Side-chain replacements in a nanobody directed at a YtzH-like protein

The nanobody covered a largely helical surface of a YtzH-like protein from Bacillaceae, where acidic side chains lay beside a patch of aromatic and aliphatic ones. All structures and binding outcomes described here were predicted by computation, and none came from an experiment.

Target sequence: MPLTTKDQMNVLYDLLTEHAEECCGSVSEYQQIQRLARSLLSKKAINNDDFLQVLPQIYDYGRDGEVSNNDSNYVTSNQDQLNEWINSIQNSNY

Starting nanobody: QVQLQESGGGLVQAGGSLRLSCAKSGRRLHPRAMGWFRQAPGKEREFVAAIEGINGDTNYADSVKGRFTILRDKGMNTAYLQMNSLEPEDTAVYYCAAIYIRRSRGTREVFWGQGTQVTVSS

Residues were numbered sequentially along each chain, not by an antibody scheme. Replaced residues belong to the nanobody, and the partners they contact belong to the target. Each mutant was built from, and compared with, the best design so far, called the incumbent.

The first mutant combined H30->I in CDR1 with G53->A and I54->V in CDR2. H30 had rested on target Y13 and I86 and hydrogen-bonded to N83 and Q90, G53 had grazed Q90, and I54 had lain against M9, N10, Y13 and I89. The combination was computed to be favorable and became the incumbent. All three new side chains touched Y13, with I30 also reaching Q90 and V54 reaching I89. Nonpolar enclosure of the tyrosine may have helped, although no single replacement could be credited.

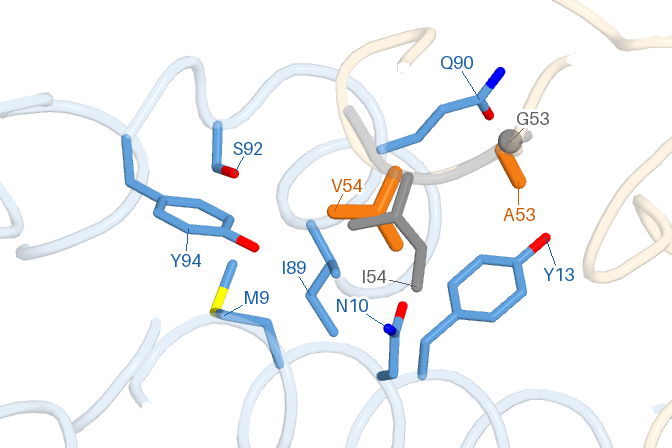
I54->V and G53->A near target Y13 and I89, with old side chains in gray, new ones in orange and target residues in blue. Each close-up shows one of several predicted models, with close polar atoms joined by dashes; the description keeps to bonds found in a majority of the models.

L29->R replaced a CDR1 leucine that lay against target T17, A20 and E21. The modelled interaction got stronger, and the arginine was carried forward. R29 hydrogen-bonded to T17 and the D14 backbone while lying along E18 and E21. A long, positive hydrogen-bond donor probably suited this acidic stretch better than leucine.

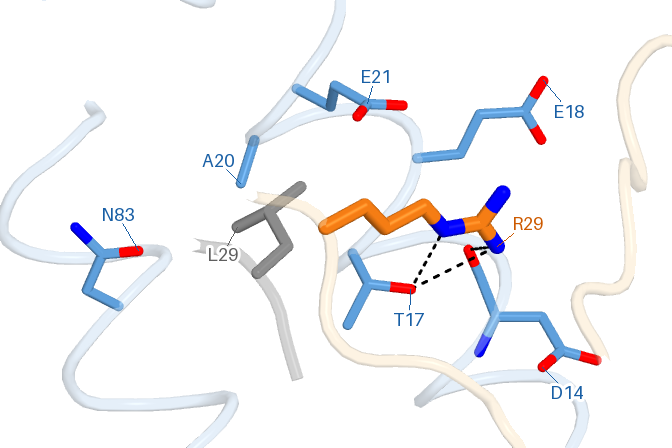
L29->R beside target D14, T17, E18 and E21.

A53->P altered the alanine resting on target Y13. It was expected to reduce affinity greatly. No reliable binding pose emerged, possibly because proline restricted the CDR2 backbone or crowded the tyrosine.

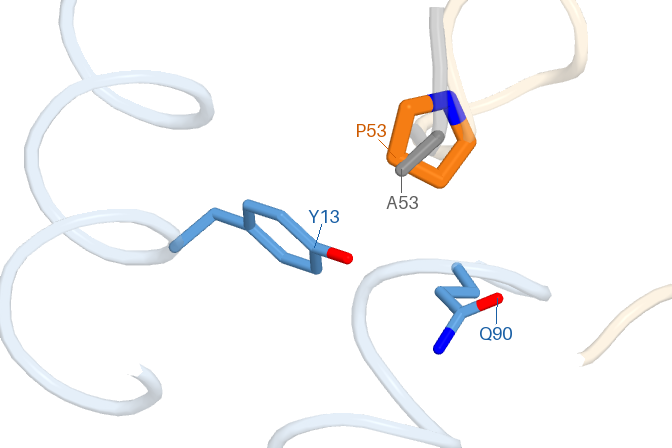
A53->P with target Y13 and Q90.

The next mutant carried I30->A, R32->F and V54->I. I30 and V54 had flanked target Y13, while R32 in CDR1 had touched N10 and formed a salt bridge with D14. The set was computed to be highly unfavorable, and the complex could not be modelled with confidence. Phenylalanine could not have kept the salt bridge, and alanine offered less nonpolar surface, but these effects were not separated.

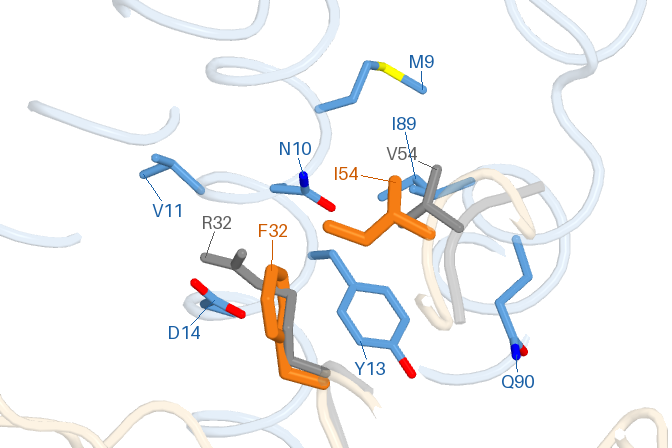
V54->I and R32->F near target N10, Y13, D14 and I89, with the mutant superimposed on the earlier pose.

R29->E reversed the charge of the residue contacting target D14, T17, E18 and E21. The modelled interaction got weaker. E29 of the nanobody sat close to the like-charged E21, and the backbone hydrogen bond from nanobody P31 to target Y13 disappeared. Repulsion was the likely cause, consistent with the earlier gain from arginine.

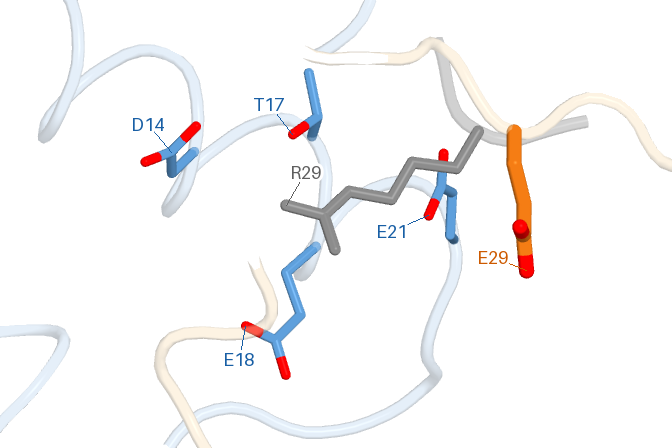
R29->E among target D14, T17, E18 and E21.

R27->K and R32->F in CDR1 were then combined with N55->S in CDR2. The arginines had paired with target E21 and D14, respectively, while N55 had hydrogen-bonded to Q90, S92 and N93 and touched Y94. A large reduction in affinity was expected, and no dependable pose was found. R32->F had now appeared in two such mutants, which cast suspicion on it without isolating it.

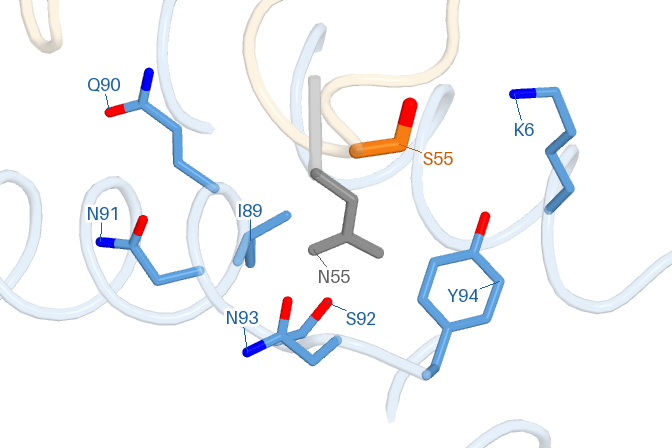
N55->S near target Q90, S92, N93 and Y94, with the mutant overlaid on the earlier pose.

Another mutant carried I101->M, R103->Y and R108->Y in CDR3. I101 had touched target D14, and R108 had no steady partner. R103 had lain against V11, D14 and L15, with a salt bridge to D14 and a backbone hydrogen bond to E18. The modelled interaction became much weaker. M101 still touched D14, Y108 remained free of the target, and Y103 met V11, L15 and Q32, keeping the backbone bond but not the salt bridge. These contacts did not establish which replacement was responsible.

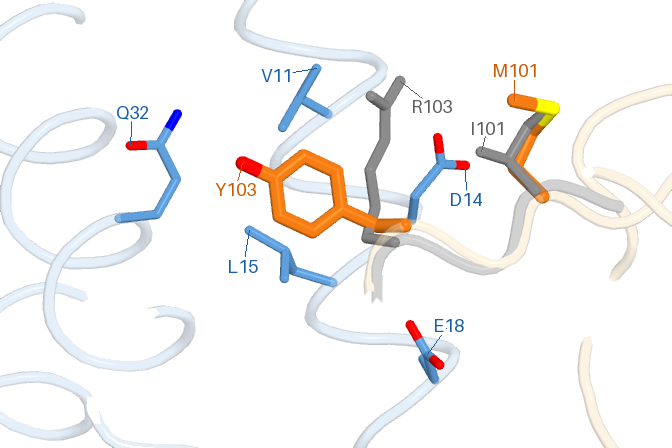
R103->Y and I101->M near target V11, D14, L15, E18 and Q32.

R103->Y was also tested with N55->G and Y100->F. R103 had the same contacts around target D14, N55 held its hydrogen bonds near the target's C-terminus, and Y100 in CDR3 had no persistent contact. This mutant was computed to be highly favorable and became the incumbent. Y103 lay against target D14, L15 and E29 and kept the backbone bond to E18, G55 only brushed S92 and N93, and F100 made no steady contact. In CDR1, R27 switched its salt bridge from E21 to E22, R29 traded its hydrogen bonds for a salt bridge with E21, and I30 reached T17. Glycine may have allowed the nanobody to settle differently, but this was not tested alone. Evidently the D14 salt bridge from position 103 was dispensable in this setting.

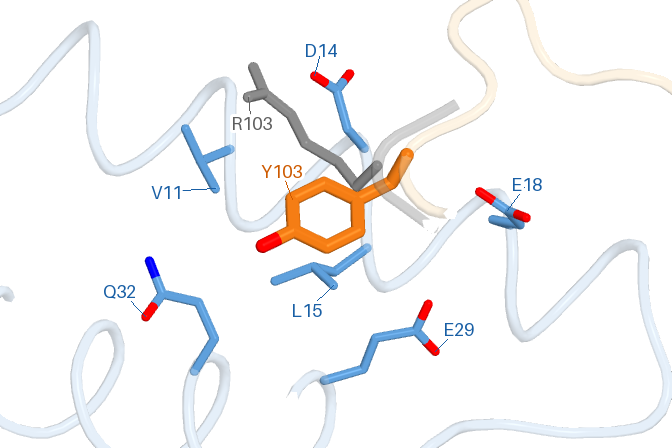
R103->Y with target D14, L15, E18 and E29.

R27->Y, R32->K and D57->Y changed three residues that formed salt bridges, with target E22, D14 and K6, respectively. Together they were expected to reduce affinity sharply. K32 preserved the bridge to D14 and hydrogen-bonded to N10. Y27 had no steady partner, and Y57 in CDR2 lay against K6 and bonded to the Y94 backbone. The loss of two charge pairs plausibly outweighed the new contacts.

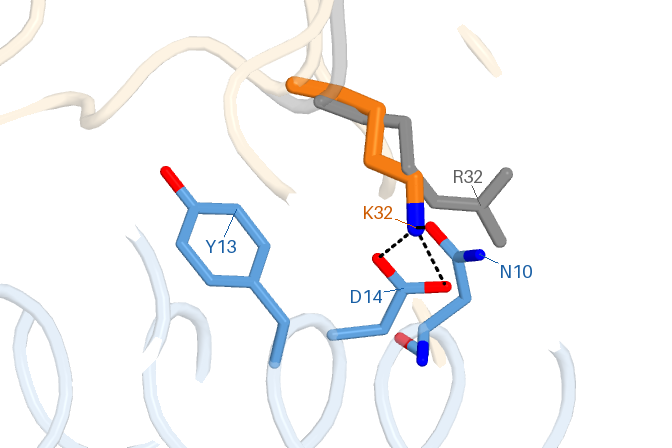
R32->K beside target N10, Y13 and D14.

S104->L replaced a CDR3 serine that hydrogen-bonded to target E18 through both its backbone and its side chain. The computed effect was strongly unfavorable. L104 touched target E29 instead, while nanobody Y103 lost its contact with that residue and R27 lost E22. Leucine has no hydroxyl to offer E18, and its bulk may have shifted the loop.

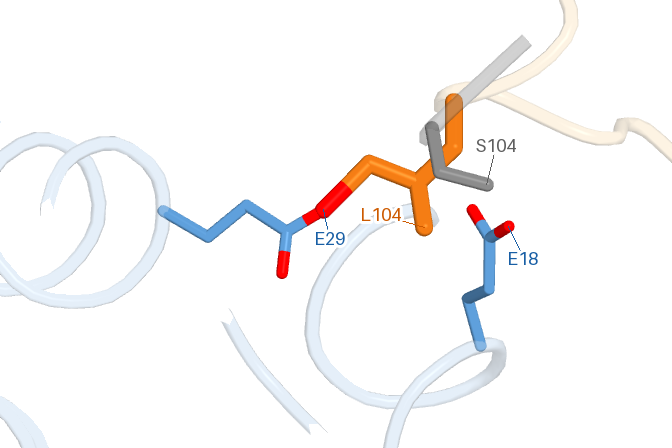
S104->L with target E18 and E29.

R28->I in CDR1 was combined with D57->M and S104->G. The original residues had provided a hydrogen bond to target N83, the salt bridge to K6 and the bonds to E18. Predicted affinity fell steeply, and no credible pose remained. Polar side chains had been removed from all three loops at once, so the loss could not be assigned to one.

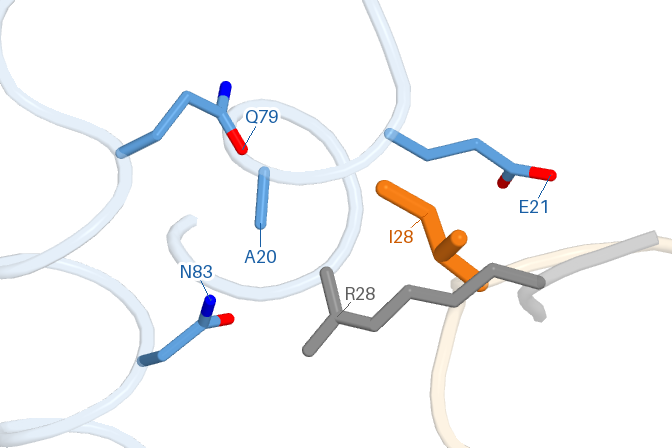
R28->I near target E21, Q79 and N83.

I101->L, Y103->N and S104->Y altered the CDR3 residues covering target D14, L15, E18 and E29. The mutant was computed to be far less favorable than the incumbent, and its placement on the target was uncertain. Losing the ring at 103 while adding one at 104 may have spoiled the fit of the loop.

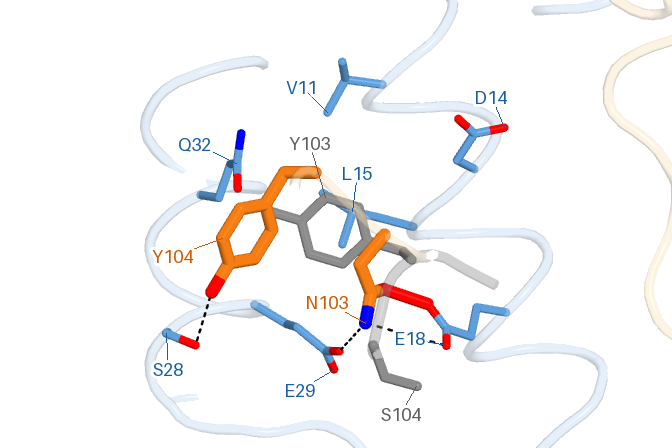
Y103->N and S104->Y near target D14, L15, E18 and E29.

S104->E put an acid in place of the serine bonded to target E18. The modelled interaction weakened greatly. E104 hydrogen-bonded to target S26 and S28, but it gave up E18 and lay close to the negatively charged target E29. CDR1 contacts also shifted, with R27 returning to E21. Charge repulsion probably compounded the loss of the E18 bonds.

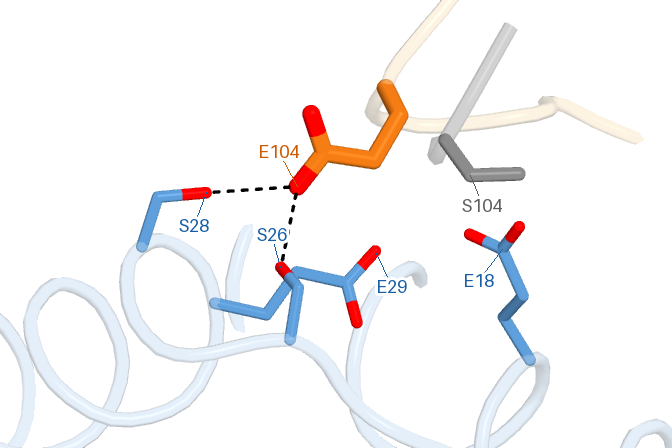
S104->E with target E18, S26, S28 and E29.

R29->H, A53->M and Y103->D affected the salt bridge to target E21, the contact with Y13, and the ring lying on D14, L15 and E29, respectively. Affinity was expected to drop substantially, and the prediction settled on no trustworthy pose. Less positive charge at 29, more bulk at 53 and an acid among acids at 103 were all plausible causes.

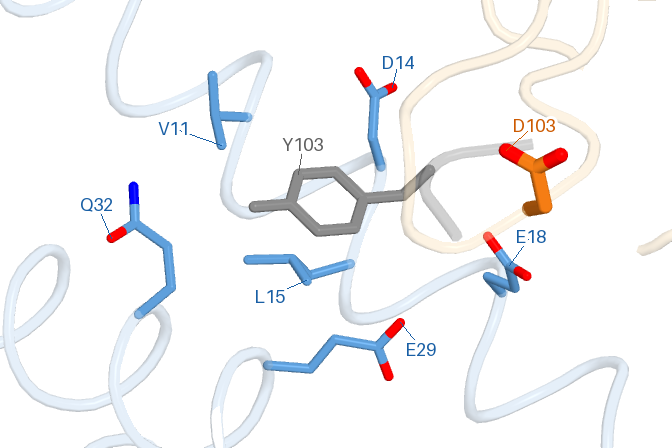
Y103->D near target D14, L15, E18 and E29, with the mutant superimposed on the earlier pose.

I30->V removed one carbon from a residue that touched target T17 and I86 and made a backbone hydrogen bond to E21. The replacement was computed to be very unfavorable. V30 touched Y13 instead. Nanobody R27 moved from E22 to E21, and framework residues R72 and K74 lost their contacts with target Q90 and N91. These scattered changes suggested that isoleucine helped to seat the whole nanobody.

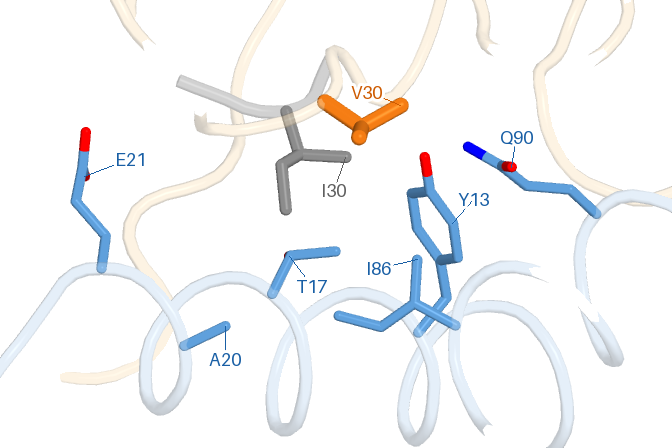
I30->V among target Y13, T17, E21 and I86.

R28->T, I101->V and S104->R replaced residues contacting target N83, D14 and E18, respectively. The set was expected to reduce affinity. R104 kept the backbone bond to E18, added a hydrogen bond to the C24 backbone and formed a salt bridge with target E29, while V101 still touched D14. However, T28 only grazed E21, and R27 lost E22. The new charge pair apparently did not offset the losses, which included the serine's side-chain bond.

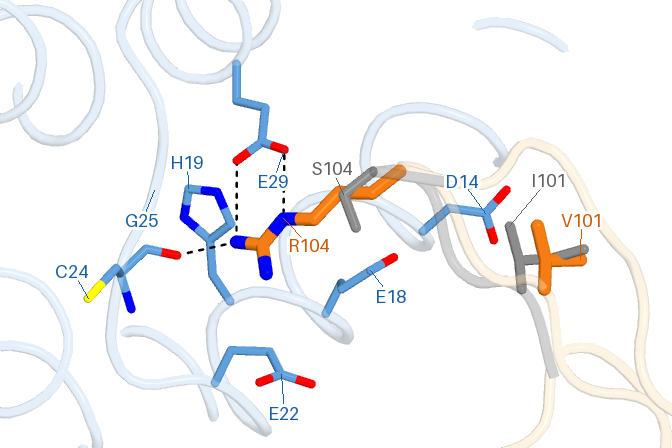
S104->R and I101->V near target D14, E18, C24 and E29.

I30->V, P31->F and R32->H changed consecutive CDR1 residues. I30 had touched target T17 and I86, the P31 backbone had bonded to Y13, and R32 had paired with D14. The modelled interaction was much weaker. V30 touched Y13, T17 and I86, and F31 kept the backbone bond, but H32 offered D14 only a hydrogen bond. As with I30->V alone, nanobody R27 lost E22 and R72 lost Q90, so the valine may have accounted for much of the decline.

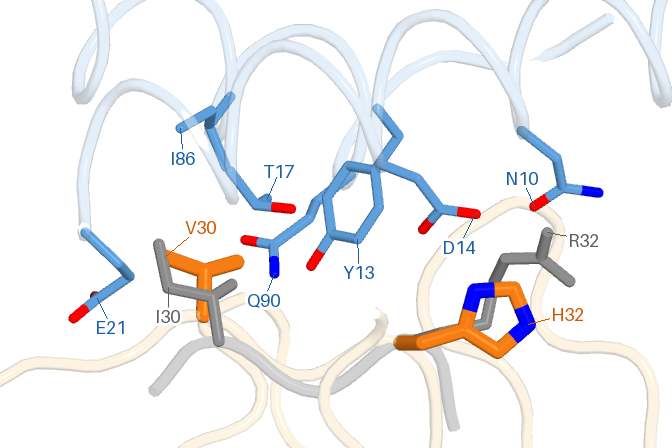
I30->V and R32->H near target Y13, D14, T17 and I86.

The best design overall carried L29->R, H30->I, G53->A, I54->V, N55->G, Y100->F and R103->Y. Its interface was modelled with confidence and was computed to be far more favorable than that of the starting nanobody.

Final nanobody: QVQLQESGGGLVQAGGSLRLSCAKSGRRRIPRAMGWFRQAPGKEREFVAAIEAVGGDTNYADSVKGRFTILRDKGMNTAYLQMNSLEPEDTAVYYCAAIFIRYSRGTREVFWGQGTQVTVSS

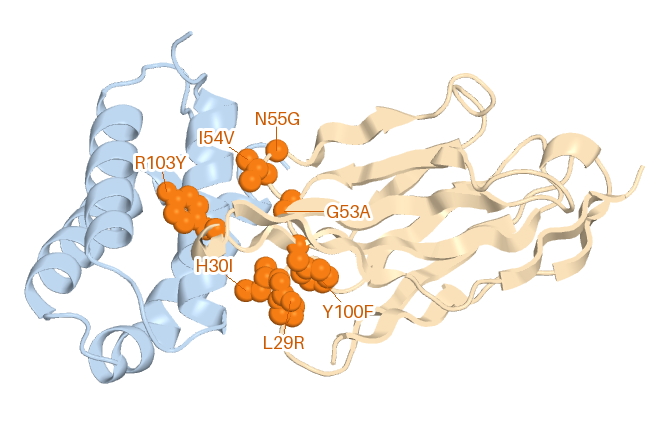
The final complex, with the target in pale blue, the nanobody in pale orange and side chains that differ from the start as orange spheres.

The predictions favored a binder that met the target's acidic stretch with positive charge: R32 at D14, R29 at E21, and R27 and R102 at E22. Acidic side chains at nanobody positions 52 and 57 complemented target K6. The nonpolar patch around target Y13, I86 and I89 was best served by isoleucine at 30 and the compact A53 and V54. In CDR3, the preferred design placed I101 against target D14 and serine at 104 to hydrogen-bond with E18, while tyrosine at 103 was favored only in the mutant that also carried G55 and F100. The clearest changes to avoid were acids at 29 or 104, leucine at 104, proline at 53 and valine at 30. Replacing R27, R32 or D57 was also disfavored, although these positions were only tested in combinations.